Mutations in a minibinder modelled against a Paenibacillus protein

Target, a dinitrogenase iron-molybdenum cofactor biosynthesis domain-containing protein: MRIAFASIDGRHIDGHFGLCTAFSIFELKGGRYRWLESRSVAERQDEAEHDCRMETRVQLIGDCTLLFVCSIGGEAEKRLRQEGIMTLKTESEAEIIPQLDRLLSLMKGDAPLWLLQALRRADKNK

Starting binder, a 64-residue helical design: MSPEEELARYREILAELREQAREIERQMERAEGRDPEKYRELQDAYQIVAMAIVVYMELIEELQ

Backbone model:
């Protein structure tokens, strides 16, 4: 599966979803991650509208399951959710690799077991 | 555990996590602009659930 990061330098998660100019794409497979590509936003002279900028970015990462970004507007977040893309907000200048390492730790069962069990118990008690 | 039993368990967990994610999304929508502290708490919970969903989706894909 594919994970998108809003990132200009390919190392740090930065920028607002509606203004970012590049996404770094990683593949998560077989208990490992690998960098796939950087996808640049094609800016056109007549794309001044927010909806056009938002839709361009949504389509650019449409094959991804998860997006990491520093900030995102509610409308854009809802549009991504409609495409099956969950969004995670990070602090400014958070690094990409630590986020991928956390995902791998969860895949190996290194997530706090108490948290996973608590989520399951709470769900069943509803 | 057999691969078939493991797959069934992962799918059950994934369905529970997706339901929890939808509930958190609803609560965040209600708290947005009204209760900033609760909104941040919900964001933290959503991060954990979203990451877990991605993990179980990948585990299921590997077993198929």
């Amino acid at each position: 599966m594919r994970i998108a990061f809003a990132s200009i330098d390919g190392r740090h998660i930065d920028g607002h979803f509606g203004l970012c100019t590049a996404f770094s794409i990683f593949e998560l497979k077989g208990g490992r991650y690998r960098w796939l590509e950087s996808r640049s936003v094609a800016e056109r002279q007549d794309e001044a509208e927010h909806d056009c900028r938002m839709e361009t970015r949504v389509q650019l990462i449409g094959d991804c399951t998860l997006l990491f970004v520093c900030s995102i507007g509610g409308e854009a977040e809802k549009r991504l959710r409609q495409e099956g893309i969950m969004t995670l907000k990070t602090e400014s200048e958070a690094e990409i690799i630590p986020q991928l390492d956390r995902l791998l730790s969860l895949m190996k069962g290194d997530a706090p077991l108490w948290l996973l069990q608590a989520l399951r118990r709470a769900d069943k008690n509803k | 555990m057999s691969p078939e039993e493991e797959l069934a368990r992962y799918r059950e967990i994934l369905a529970e996590l997706r339901e929890q994610a939808r509930e958190i999304e609803r609560q965040m929508e209600r708290a947005e602009g009204r209760d900033p502290e609760k909104y941040r708490e919900l964001q933290d919970a959503y991060q954990i659930v979203a990451m877990a969903i991605v993990v179980y989706m990948e585990l299921i894909e590997e077993l198929q």

The site was a largely hydrophobic target surface including Leu66, Met86, Leu88, Leu103, Leu106 and Met107, bordered by Arg81 and Gly30. The binder met it mainly with its second helix. All structures and binding outcomes came from computer predictions, not measurements. Each mutant was compared with the parent sequence, the best binder up to that point, which was retained unless stated otherwise.

Mutating Val54 to Ala made the modelled interface deteriorate sharply. The valine had nestled among target Met1, Leu66 and Leu103, whereas the mutant could not be placed reliably. Alanine probably left this hydrophobic hollow underfilled.

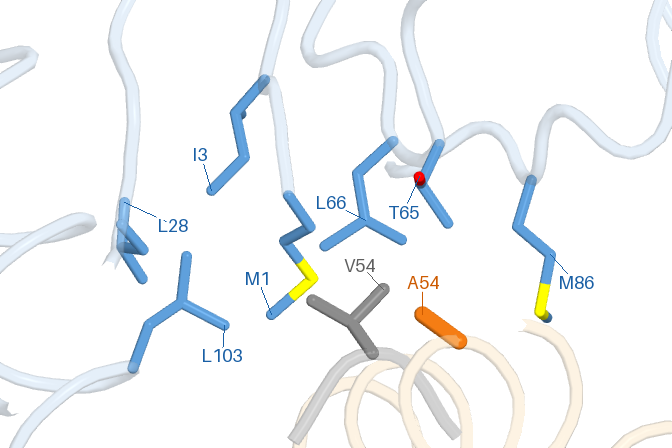
Val54 to Ala near target Met1, Leu66 and Leu103, with the old side chain gray, the new one orange and target residues blue. In every panel, a dashed line is a polar contact in that particular model; some don't hold up in repeat predictions, and the text doesn't count them.

With Arg9 to Ser, the modelled interface deteriorated. Neither side chain held a lasting contact with the target, so the contacts offered no explanation.

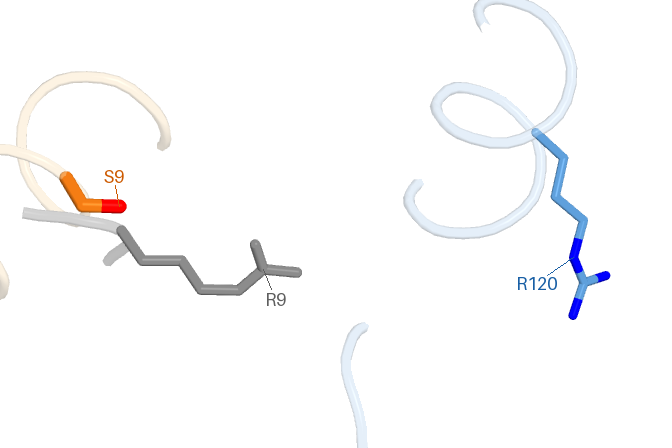
Arg9 to Ser near target Arg120.

Ile13 to Arg together with Glu29 to Gln also gave a poorer modelled interface. Ile13 had made no persistent contact and Glu29 had only grazed target Lys78. The mutant's placement was uncertain, leaving the cause unresolved.

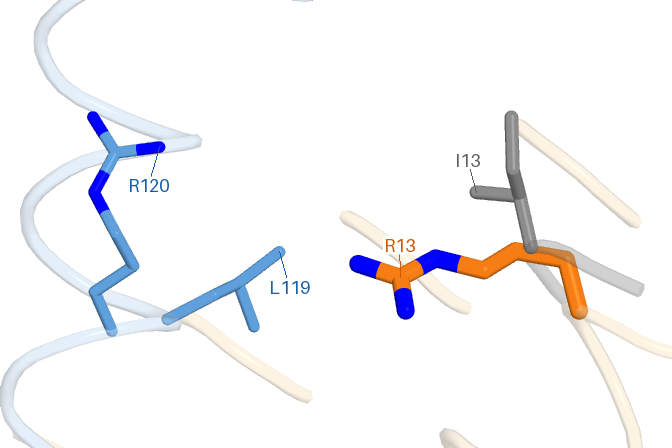
Ile13 to Arg near target Leu119 and Arg120.

When Glu12 to Arg was paired with Glu16 to Val, the modelled interface improved. Neither first-helix glutamate had engaged the target, but Arg12 lay against target Lys126 and Val16 against Ala122. The pair may have helped by recruiting this helix to the target's C-terminal end. This mutant became the parent sequence.

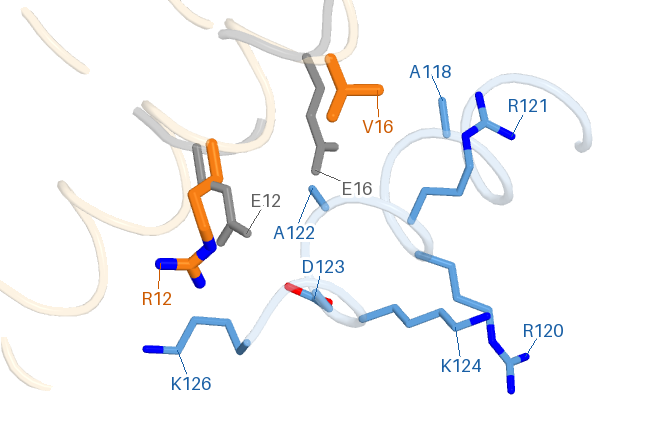
Glu12 to Arg and Glu16 to Val near target Ala122 and Lys126.

Ala52 to Leu improved the modelled interface. The alanine, in the second helix, had scarcely reached target Leu106 and Leu115, while leucine packed against Leu106, Pro112 and Trp114. Filling this nonpolar space apparently outweighed binder Ile48 losing contact with the latter two. The mutation was carried forward.

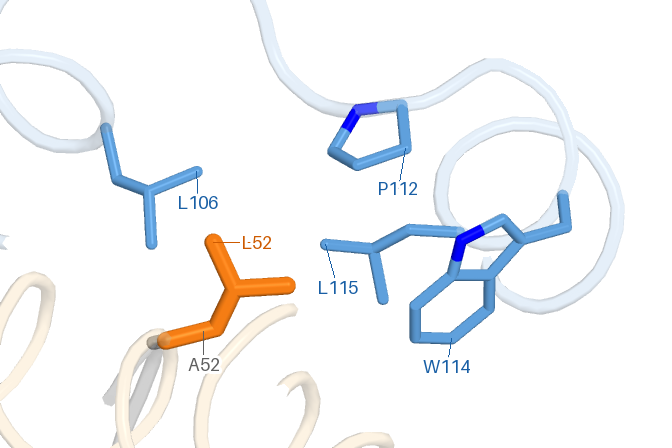
Ala52 to Leu among target Leu106, Pro112, Trp114 and Leu115.

The modelled interface deteriorated with Gln43 to Val and Gln47 to Asn. Val43 rested on target Lys89, which glutamine had only brushed, and Asn47 kept the contact with Leu88 while adding a hydrogen bond to the Lys89 backbone. However, binder Tyr46 and Ala50 lost their packing on target Leu88, possibly offsetting those gains.

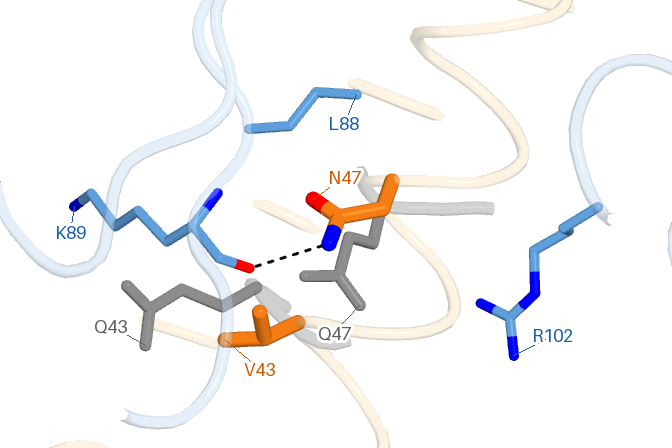
Gln43 to Val and Gln47 to Asn near target Leu88 and Lys89.

Glu58 to Val left the modelled interface essentially unchanged. Valine gave up a hydrogen bond to the backbone of target Met1, kept the packing on Met1 and Met107, and added Leu28. The exchange of polar for hydrophobic contact seemed roughly even.

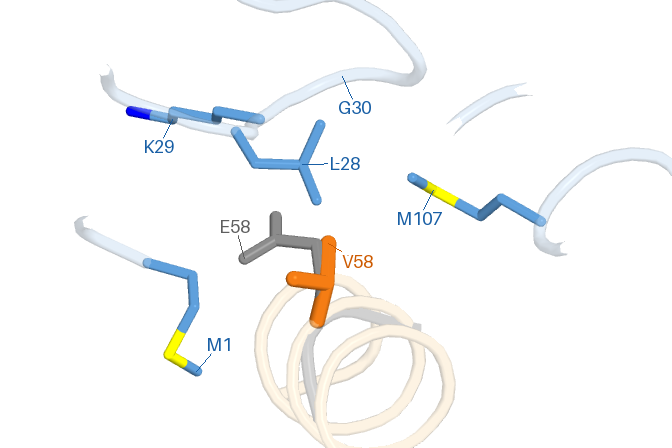
Glu58 to Val near target Met1, Leu28 and Met107.

Combining Glu37 to Ala, Gln47 to Asn, Glu58 to Val and Glu62 to Asp improved the modelled interface. Asn47 again bonded to the target's Lys89 backbone, and Val58 reached Leu28. Asp62 preserved the bond to the target's Gly30 backbone, while position 37 stayed out of contact. Binder Glu61 now bonded to the target's Met1 backbone, perhaps compensating for Glu58. No single mutation could be credited, and all four entered the parent sequence.

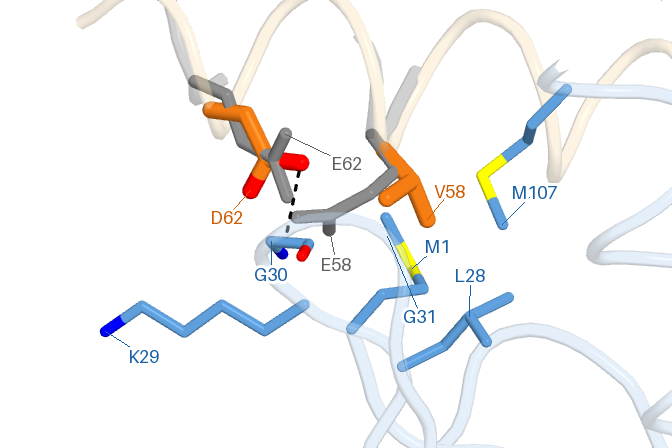
Glu58 to Val and Glu62 to Asp near target Met1, Leu28, Gly30 and Met107.

Gln43 to Val with Ile48 to Tyr made little difference to the modelled interface. Val43 still touched target Lys89 but could not hydrogen-bond to it as glutamine had. Tyr48 packed on target Trp114, previously only grazed from this position, but binder Leu52 lost Pro112 and Trp114, suggesting competition for one surface.

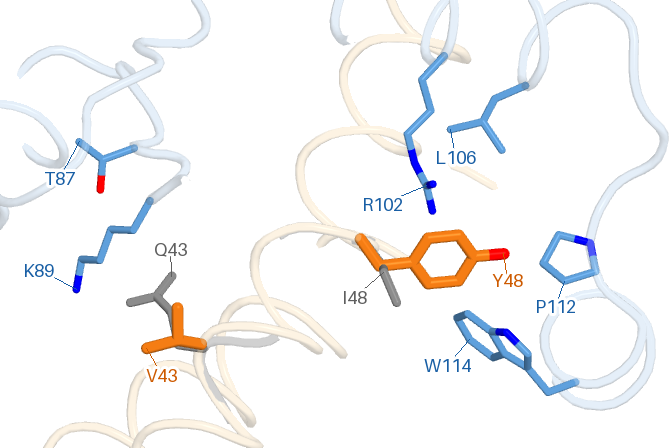
Gln43 to Val and Ile48 to Tyr near target Lys89 and Trp114.

A mutant carrying Arg9 to Ser, Glu25 to Asp, Ile53 to Arg and Glu61 to Lys showed a severe deterioration of the modelled interface. The shorter Asp25 lost the salt bridge and packing with target Arg81, and Lys61 lost the bond to the Met1 backbone. Arg53 brought a charge against hydrophobic target Met86, while position 9 remained peripheral. The binder shifted, and several of these changes could have contributed.

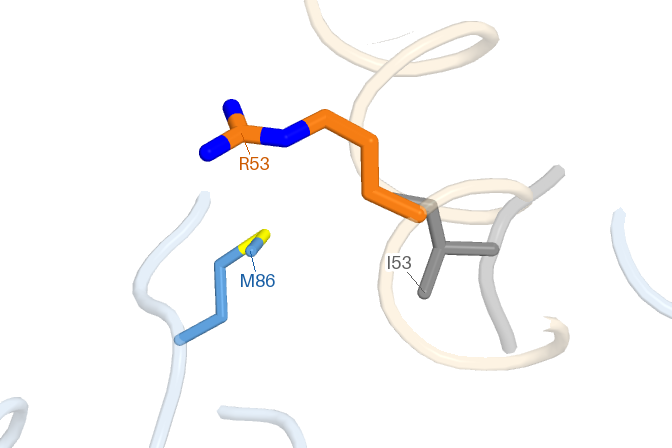
Ile53 to Arg beside target Met86.

The modelled interface held level with Glu25 to Gln and Leu59 to Arg. Gln25 lost the salt bridge but still lay against target Arg81. Where leucine had only skimmed target Met107, Arg59 packed on it and hydrogen-bonded to the backbones of Met107 and Gly109.

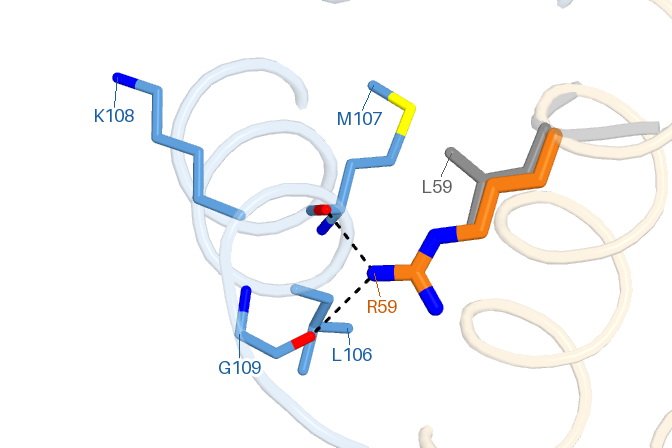
Leu59 to Arg near target Met107 and Gly109.

Leu17 to Lys, Gln20 to Arg, Asn47 to Ser and Leu59 to Val together caused the modelled interface to deteriorate greatly. Leu17 had covered target Trp114 and Leu115, and Gln20 had touched Trp114, but their charged replacements held neither. Ser47 lost the bond to the target's Lys89 backbone, Val59 made no lasting contact, and the binder moved. Loss of first-helix packing was one plausible cause.

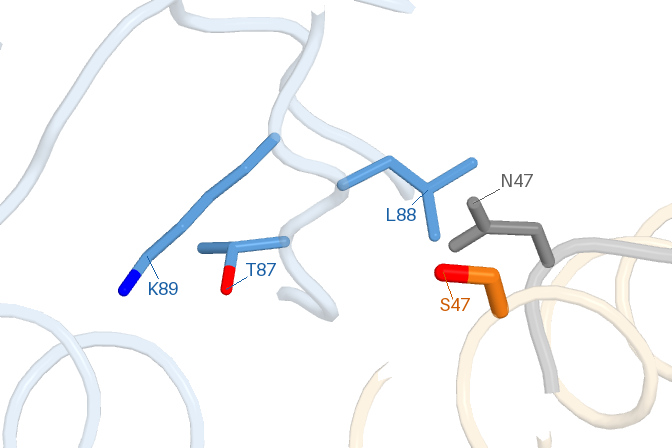
Asn47 to Ser near target Leu88 and Lys89.

With Tyr46 to Lys and Val55 to Ile, the modelled interface deteriorated markedly. Position 46 was marginal before and after, and Ile55 touched target Leu106 and Met107 just as valine had. Binder Glu25 lost its packing on target Arg81, but the contacts did not explain so large an effect.

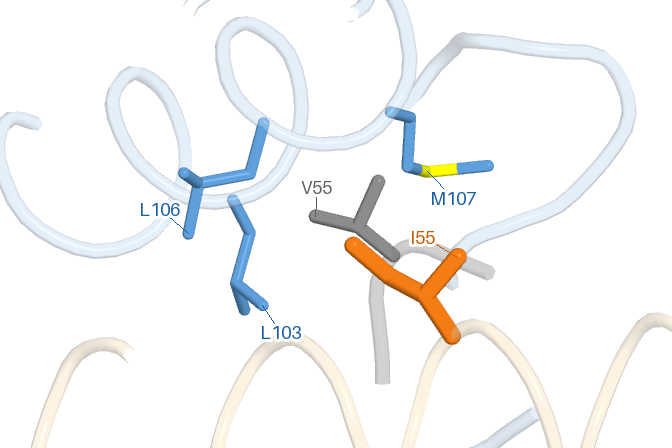
Val55 to Ile near target Leu103, Leu106 and Met107.

Val54 to Glu produced a steep deterioration in the modelled interface. Valine had packed on target Leu66, whereas glutamate lay against Met86 in a displaced binder. As with alanine, the result suggested that this hollow needed sufficient nonpolar bulk, and burying a carboxylate would carry an added cost.

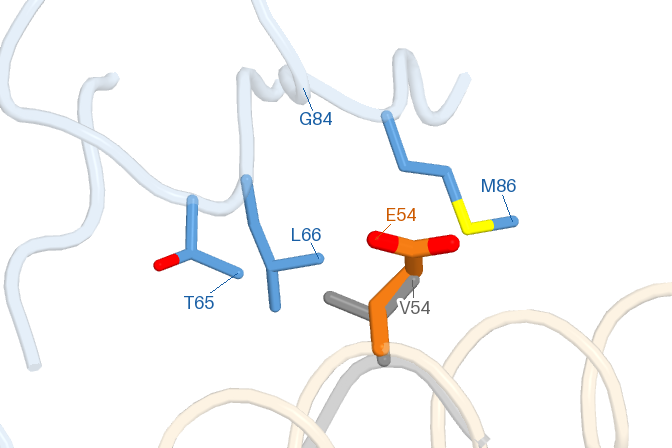
Val54 to Glu near target Leu66 and Met86, with the old binder overlaid on the new pose.

Leu59 to Arg alone had no appreciable effect on the modelled interface, although arginine again bonded to the backbones of target Met107 and Gly109. These bonds therefore seemed unlikely to have masked a large loss in the earlier Gln25 mutant, implying that its missing salt bridge was dispensable.

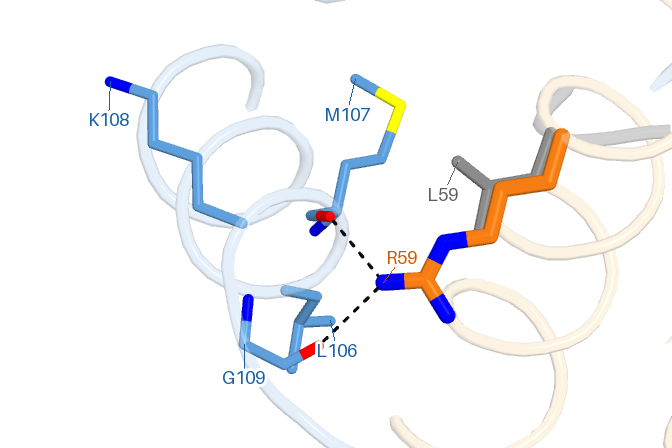
Leu59 to Arg beside target Met107, Lys108 and Gly109.

The modelled interface deteriorated substantially with Gln20 to Ile and Val58 to Glu. Ile20 lost target Trp114, Glu58 kept Met1 but not Leu28 or Met107, and the binder shifted. Since glutamate and valine had earlier performed alike at position 58, either Ile20 or the changed surroundings probably mattered.

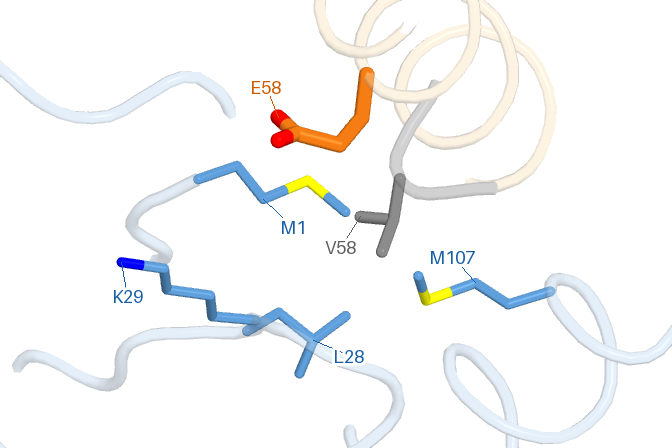
Val58 to Glu near target Met1, Leu28 and Met107.

Arg12 to Leu plus Val58 to Asp likewise gave a far poorer modelled interface. Leu12 packed on target Leu119, which arginine had only brushed, but Asp58 lost Leu28 and Met107. Binder Glu61 and Asp62 also lost their bonds to the target backbone, perhaps because a further acid crowded them.

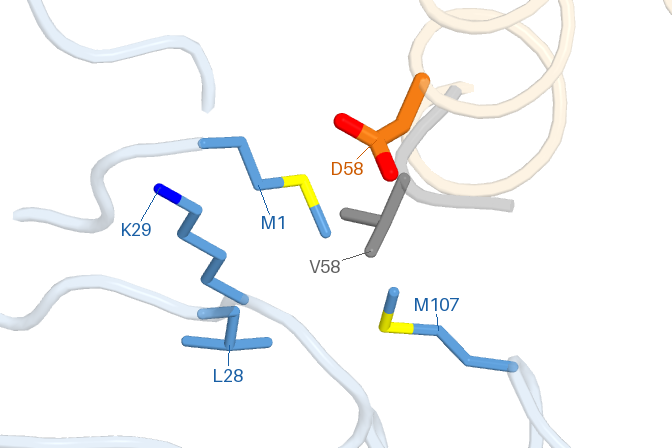
Val58 to Asp near target Met1, Leu28 and Met107.

Under Glu25 to Asp, Tyr39 to Phe, Ala50 to Glu and Leu59 to Ile, the modelled interface deteriorated heavily. Asp25 again failed to reach target Arg81, and positions 39 and 59 lost faint contacts. Glu50 touched target Leu88 as well as Met86, but placed a charge on a hydrophobic patch, a possible liability.

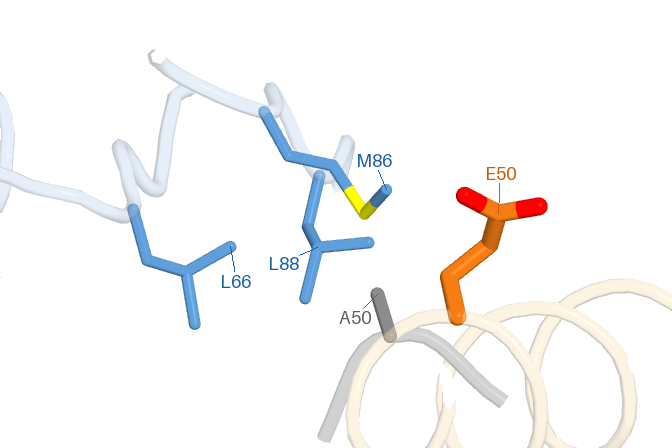
Ala50 to Glu near target Leu66, Met86 and Leu88.

Glu29 to Gln with Leu59 to Glu led to a large deterioration of the modelled interface. Neutral Gln29 lost the salt bridge to target Lys78, and Glu59 lost a light contact with Met107. Both mutants containing Gln29 fared worse, but neither isolated it.

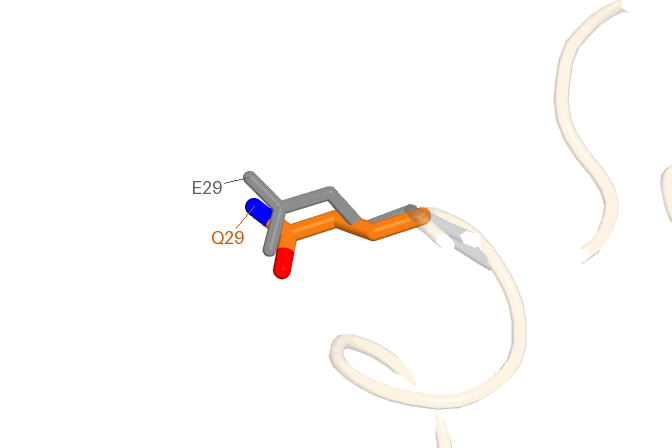
Glu29 to Gln, with the old binder overlaid on the new pose and no target residue near enough to draw.

The best design carried Glu12 to Arg, Glu16 to Val, Glu37 to Ala, Gln47 to Asn, Ala52 to Leu, Glu58 to Val and Glu62 to Asp. Its modelled interface was confidently predicted and much improved over the start.

Final binder: MSPEEELARYRRILAVLREQAREIERQMERAEGRDPAKYRELQDAYNIVAMLIVVYMVLIEDLQ

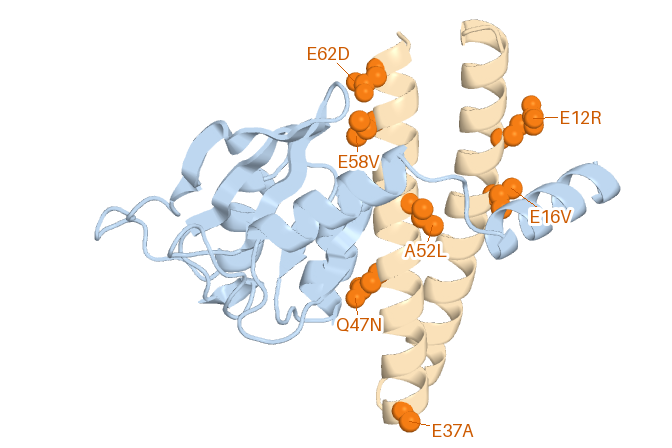
The final complex, with the target pale blue, the binder pale orange and side chains that differ from the start as orange spheres.

Overall, the predictions favored a hydrophobic face on the binder's second helix. Single mutations supported Val54 against target Leu66 and Leu52 against Leu106, Pro112 and Trp114. Binder Ala50, Met51, Ile53, Val55 and Val58 completed this face, while Ile13, Val16 and Leu17 in the first helix covered target Trp114, Leu115, Ala118 and Leu119.

At the rim, the favored design used acidic Glu25 and Glu29 against target Arg81 and Lys78, although Gln25 was tolerated. Binder Asn47, Glu61 and Asp62 hydrogen-bonded to the target backbone. The predictions argued most clearly against shrinking or charging position 54. Less directly, they disfavored charges at binder positions 13, 17, 50 and 53, and aspartate at 25 or 58.